Designing a minibinder against sigma-24

The binder covers a largely helical surface on RNA polymerase subunit sigma-24 from Pirellulaceae, where hydrophobic side chains lie among many arginines. It is a 72-residue minibinder with three helices.

The target sequence: MQESDVVRVLLEARIRLTVPIWSIVRESQAVEDIFQEVVLRALRQREQINDEGHLLAWSRTTAKNLAVDWLRQRGKSQVMDGGAMDRIWSISDDQAKGLSDRKDALRRCLKKMPERNREMIQLRYGEGLSCIEVAKQIGASLDAVYKRLSRAHRDLRRCVEGTLHGEVTQ

The starting binder: MDPKEEAIEFLRDLLEYFGDEGPNKFAVEFARDVLEDFEEDPHPTPEEIDSLIAEVLDAFELAEDIYDVFND

All structures and binding effects here are computed, not measured, and may be mistaken. Each step makes substitutions in the parent, meaning the best binder so far.

The binder's Asn71 grazes the target's Tyr125 and Gly126. Does binding survive intact with aspartate in its place? Yes, it is predicted to hold, and the parent stays. Asp71 makes no steady contact, suggesting that this position near the chain's end contributes little.

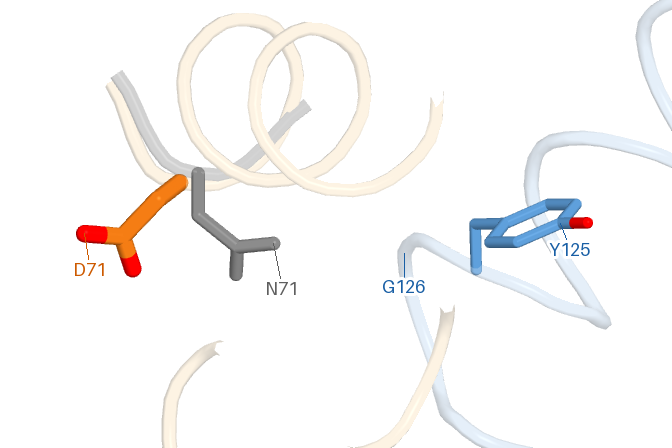
Aspartate in place of Asn71 by target Tyr125 and Gly126, with the old side chain gray, the new orange and the target's residues blue. The close-ups each come from a single predicted structure, whose polar contacts are dashed; the text goes by what most predictions agree on, which may be fewer bonds.

The binder's Asp13 rests on target Trp22, while Glu29 and Asp68 form salt bridges with target Arg124 and Lys103. What happens with glutamate in place of Asp13 and leucine in place of the other two? Binding probably stays level, and nothing is kept. Glu13 pairs with target Arg26, Leu29 packs against target Tyr146, and Leu68 against target Glu12. The new contacts may offset the lost bridges.

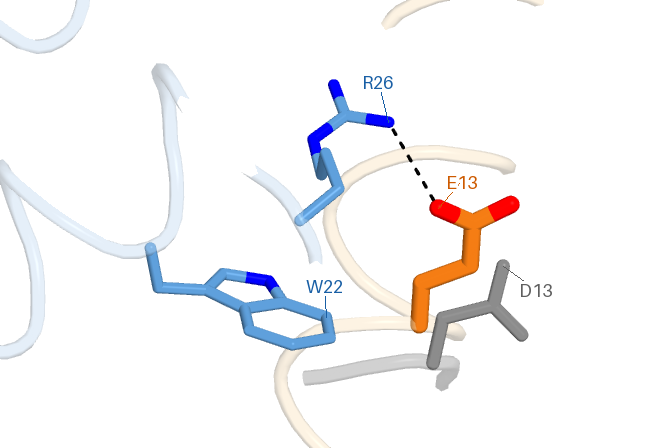
Glutamate in place of Asp13, with target Trp22 and Arg26.

What is expected of tyrosine in place of Phe26, which lies against target Arg124 and Tyr125, together with valine in place of Glu64, which brushes target Arg14 and Ile15? Binding is likely comparable to the parent's, so neither is adopted. Tyr26 keeps the ring's partners and Val64 sits on Ile15, leaving the interface much the same.

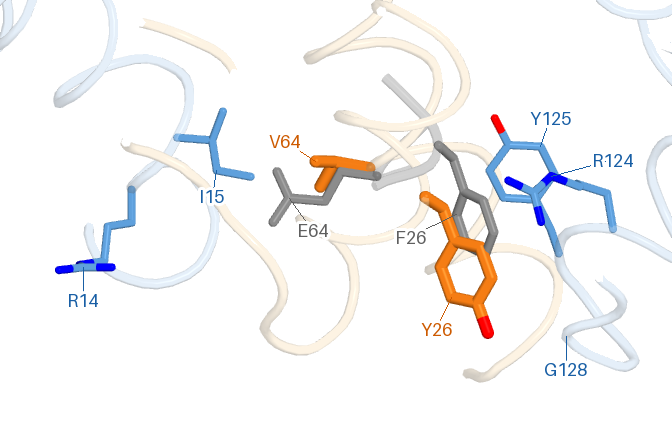
Tyrosine in place of Phe26 and valine in place of Glu64, with target Arg14, Ile15, Arg124 and Tyr125.

The binder's Glu61 bridges to target Arg16 and Arg102, and Tyr67 just reaches target Tyr125. Does binding withstand phenylalanine in place of Glu61 and leucine in place of Tyr67? Yes, it is predicted to improve, and both are carried forward. Phe61 nestles among the target's Ile15, Arg16, Val19, Ser92 and Gln95, while Leu67 settles on Tyr125. Burying nonpolar surface may be worth more than the lost salt bridges, though the credit cannot be divided between the substitutions.

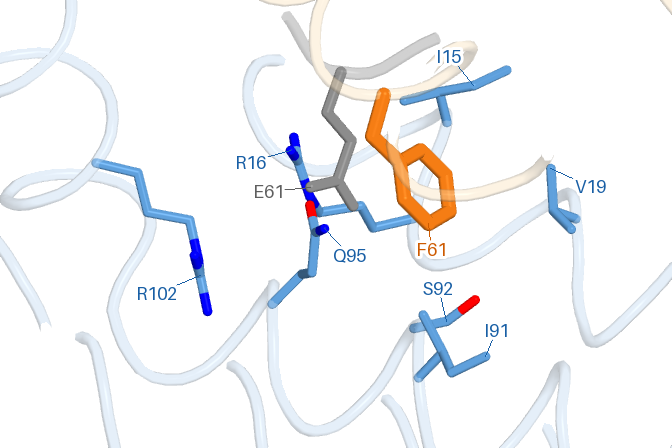
Phenylalanine in place of Glu61, with target Ile15, Arg16, Val19, Ser92, Gln95 and Arg102.

What happens with glutamine in place of Phe30, which leans on target His153, and leucine in place of Ile66, which contacts target Leu106 and Tyr125? Binding probably holds steady, and the parent remains. Gln30 hydrogen-bonds to His153, and Leu66 additionally reaches target Leu110 and Leu156. The binder's Asp58 loses its bridge to target Arg157, so gains and losses may cancel.

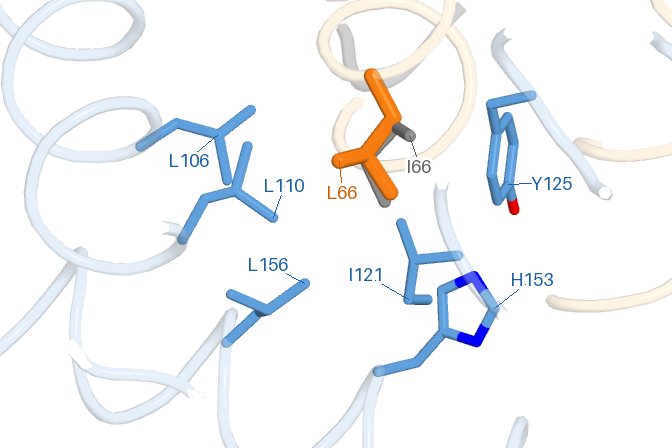
Leucine in place of Ile66, with target Leu106, Leu110, Tyr125 and Leu156.

The binder's Asn24 scarcely meets target Ile15. How should tryptophan in its place compare? Binding is likely similar, and the substitution is set aside. Trp24 packs against Ile15, and the binder's Glu64 gains backbone hydrogen bonds and a salt bridge at target residues 14 to 16. These extra contacts bring no apparent advantage.

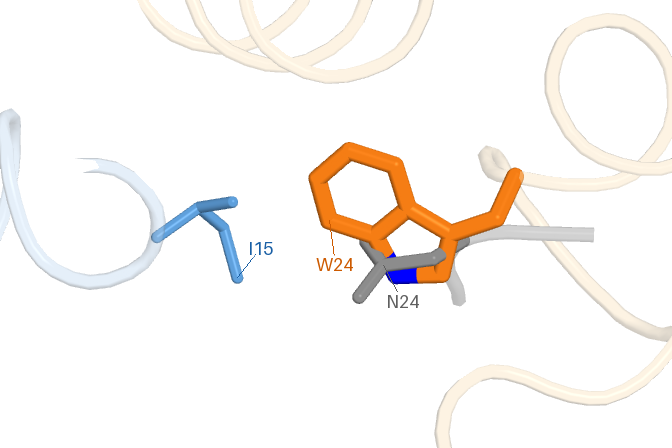
Tryptophan in place of Asn24 beside target Ile15, with the old binder laid onto the new pose.

In the parent, Phe30 touches target His153, Asp68 pairs with target Lys103, and Val69 rests on target Leu106 and Arg107. Does binding survive methionine in place of Phe30, asparagine in place of Asp68 and glutamate in place of Val69? Yes, and the prediction improves, so all three enter the parent. Met30 stays on His153, Asn68 hydrogen-bonds to the backbone of target Glu12, and Glu69 forms a salt bridge with Arg107. An acid suits that arginine, and a neutral amide can approach Glu12 without repulsion, but any of the three could be responsible.

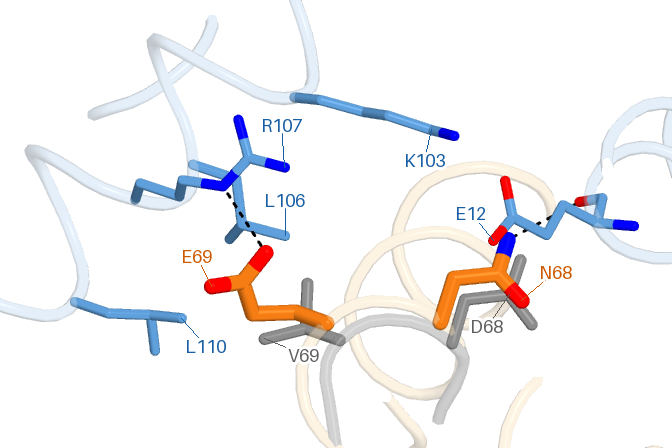
Glutamate in place of Val69 and asparagine in place of Asp68, with target Glu12, Lys103, Leu106 and Arg107.

What happens with glutamine in place of Ala27, which is only in glancing contact with target Ile15? Binding probably stays level, and alanine is retained. The longer side chain gets no better hold on Ile15. The binder's Glu64 loses two backbone hydrogen bonds, seemingly at little cost.

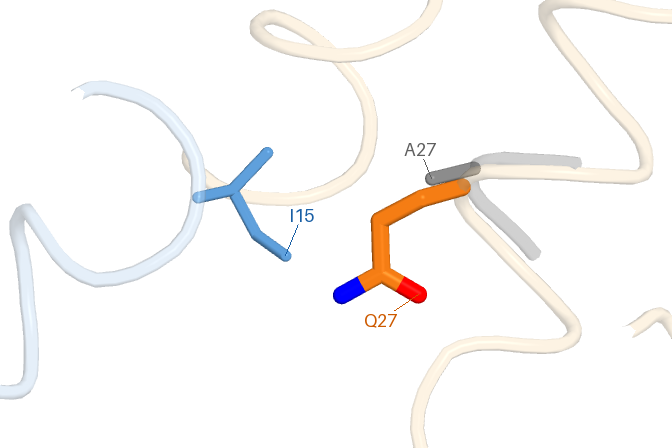
Glutamine in place of Ala27, beside target Ile15.

The binder's Leu14 packs against target Val19 and Trp22, Glu69 pairs with target Arg107, and Phe70 lies among target Leu110, Ile121, Gln122 and Gly126. What is the outlook for glutamine in place of Leu14, lysine in place of Glu69 and tryptophan in place of Phe70? Binding is likely far weaker, and all are discarded. Gln14 loses Val19, Lys69 brings a positive charge close to Arg107, and Trp70 loses Leu110. A polar group on a hydrophobic patch and a charge repulsion are both plausible causes.

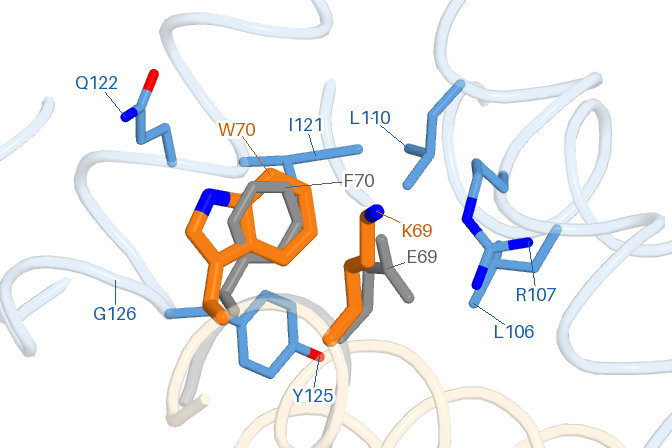
Tryptophan in place of Phe70 and lysine in place of Glu69, with target Arg107, Leu110, Ile121, Gln122 and Gly126.

The binder's Phe10 covers target Trp22, Ser23, Arg26, Met80 and Ile88. Phe61 fills its site by target Ile15 and Val19, and Glu64 binds the target backbone and Arg16. Does binding survive leucine in place of Phe10, arginine in place of Phe61 and aspartate in place of Glu64? No, it is predicted to weaken sharply, and the parent stands. The binder shifts on the target: Leu10 leaves Trp22, Arg61 lands near the like-charged target Arg102, and Asp64 pairs with Arg26 instead. Disturbing three well-connected positions together may undo the pose.

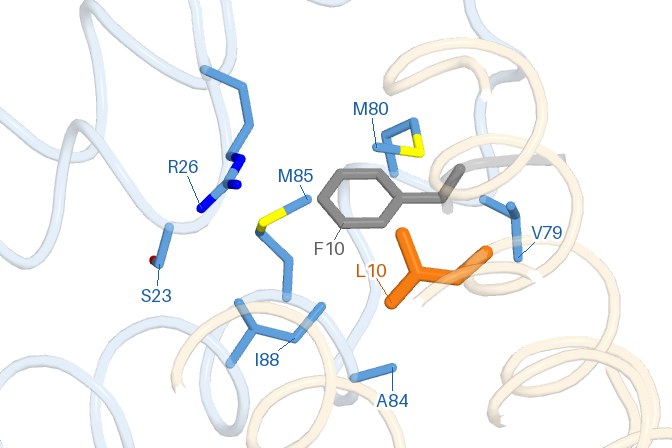
Leucine in place of Phe10, with target Ser23, Arg26, Met80, Ala84 and Ile88.

The binder's Phe26 rests on target Arg124 and Tyr125, Ile53 on target Arg87, and Asn68 on target Glu12. What happens with alanine in place of Phe26, leucine in place of Ile53 and glutamate in place of Asn68? Binding probably deteriorates, so none is kept. Ala26 and Leu53 retain those neighbors, while Glu68 trades the backbone hydrogen bond for a bridge to target Lys103. Alanine buries much less surface than a ring, which may be part of the loss.

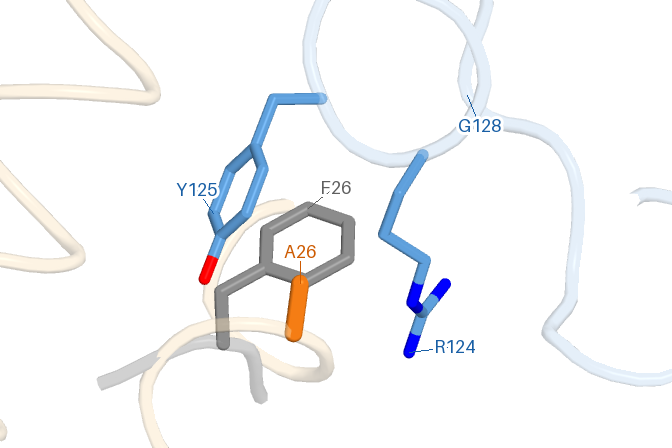
Alanine in place of Phe26, with target Arg124, Tyr125 and Gly128.

What is expected of glycine in place of Ala27, at the fringe of target Ile15? Binding is likely comparable, and the parent is unchanged. Gly27 has no steady contact. With both glycine and glutamine tolerated, this position seems to matter little to the interface.

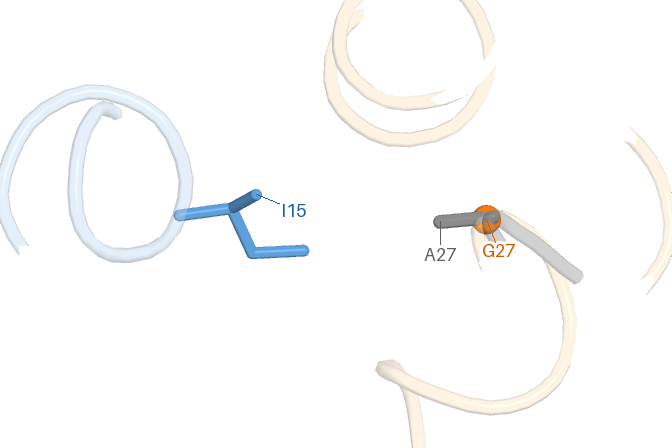
Glycine in place of Ala27, near target Ile15.

The binder's Ala59 lightly touches target Arg157. Does binding survive intact with isoleucine in its place? Yes, and the predicted improvement is large, making this the new parent. Ile59 itself only skims target His153, but the binder's Phe26 moves off target Arg124 and onto Cys131, Tyr146 and Leu149. The benefit therefore looks indirect: added bulk on the third helix may reposition the second, giving the ring a more hydrophobic seat.

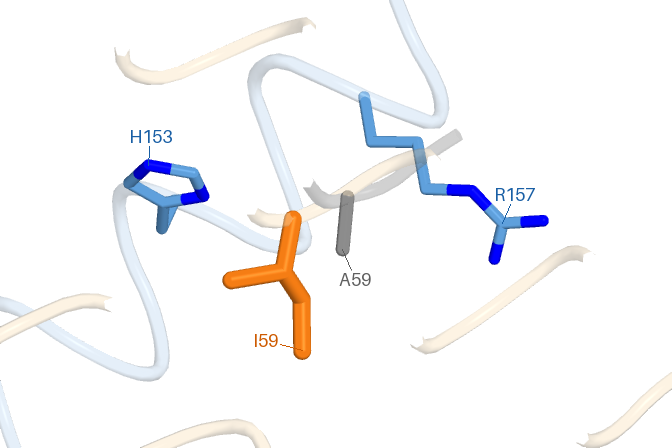
Isoleucine in place of Ala59, with target His153 and Arg157.

What happens with glutamine in place of Glu21, a loop residue without steady target contact, and valine in place of Phe26, now seated on target Cys131, Tyr146 and Leu149? Binding probably deteriorates greatly, and both are dropped. Gln21 stays clear of the target, Val26 falls back to target Arg124 and Tyr125, and the binder's Glu29 and Met30 lose backbone hydrogen bonds with Tyr146. Valine is plausibly too small for the seat, consistent with the alanine step, although neither was tested alone.

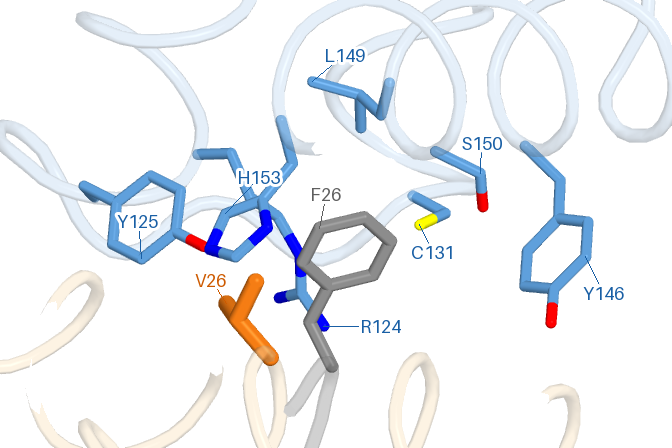
Valine in place of Phe26, with target Arg124, Tyr125, Cys131, Tyr146 and Leu149.

The binder's Pro23 grazes target Arg124, Phe38 has no steady target contact, and Ile53 packs against target Ala84 and Arg87. How should leucine in place of all three compare? Binding is likely much impaired, so the parent stays. Leu23 meets target Ile15, Leu38 remains off the interface, and Leu53 only brushes target Arg87 and Ile91. These modest differences do not explain so large a drop, and the binder's own packing may be involved.

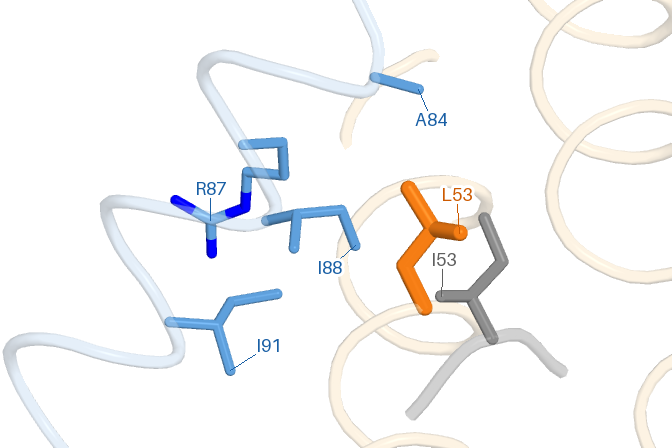
Leucine in place of Ile53, with target Ala84, Arg87, Ile88 and Ile91.

The binder's Glu64 hydrogen-bonds to the backbone of target Arg14, Ile15 and Arg16, and forms a salt bridge with Arg16. Does binding survive lysine in its place? No, it is predicted to weaken greatly, and glutamate stays. Lys64 touches only Ile15, and the binder's Asn68 loses target Glu12. Lysine cannot accept hydrogen bonds from backbone amides, and its charge opposes Arg16. Neutral valine was tolerated in an earlier parent lacking this network, so the damage may reflect both the lost network and the positive charge.

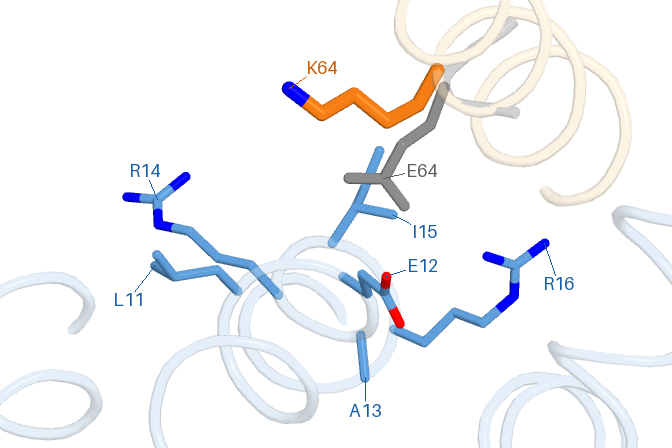
Lysine in place of Glu64, with target Glu12, Ala13, Arg14, Ile15 and Arg16.

The best design overall carries Met30, Ile59, Phe61, Leu67, Asn68 and Glu69. It is predicted to bind far better than the starting binder, with a confidently modelled interface.

Its sequence: MDPKEEAIEFLRDLLEYFGDEGPNKFAVEMARDVLEDFEEDPHPTPEEIDSLIAEVLDIFFLAEDILNEFND

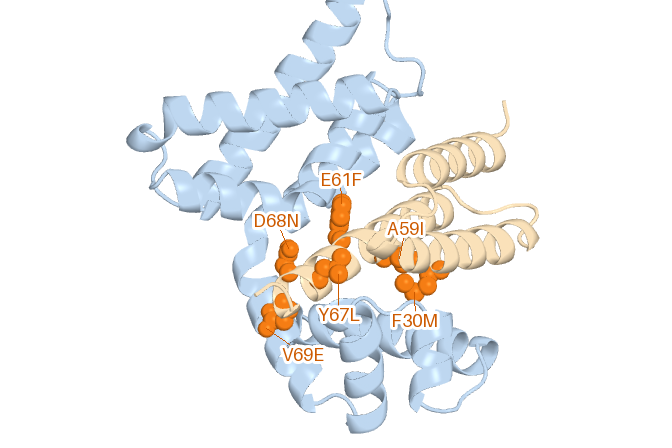
The final complex, with the target pale blue, the binder pale orange and the side chains that differ from the start as orange spheres.

What does this target want from a binder? The predictions favor a broad hydrophobic face. The binder's Phe10, Leu14, Tyr17 and Phe18 cover the patch around target Val19 and Trp22, Phe61 sits by target Ile15, and Ile66, Leu67 and Phe70 gather around target Tyr125. They also favor an aromatic ring at binder position 26 for target Tyr146 and Leu149, along with isoleucine at 59, the one gain traced to a single substitution.

Among polar residues, they favor glutamate at binder positions 64 and 69, facing target Arg16 and Arg107, and asparagine at 68 for the backbone of target Glu12. Binder positions 24, 27 and 71 appear tolerant. The clearest thing to avoid is lysine at 64. On the weaker evidence of grouped substitutions, the predictions also disfavor positive charge at 61 or 69, small side chains at 26, a polar residue at 14, and leucine at 10 or 53.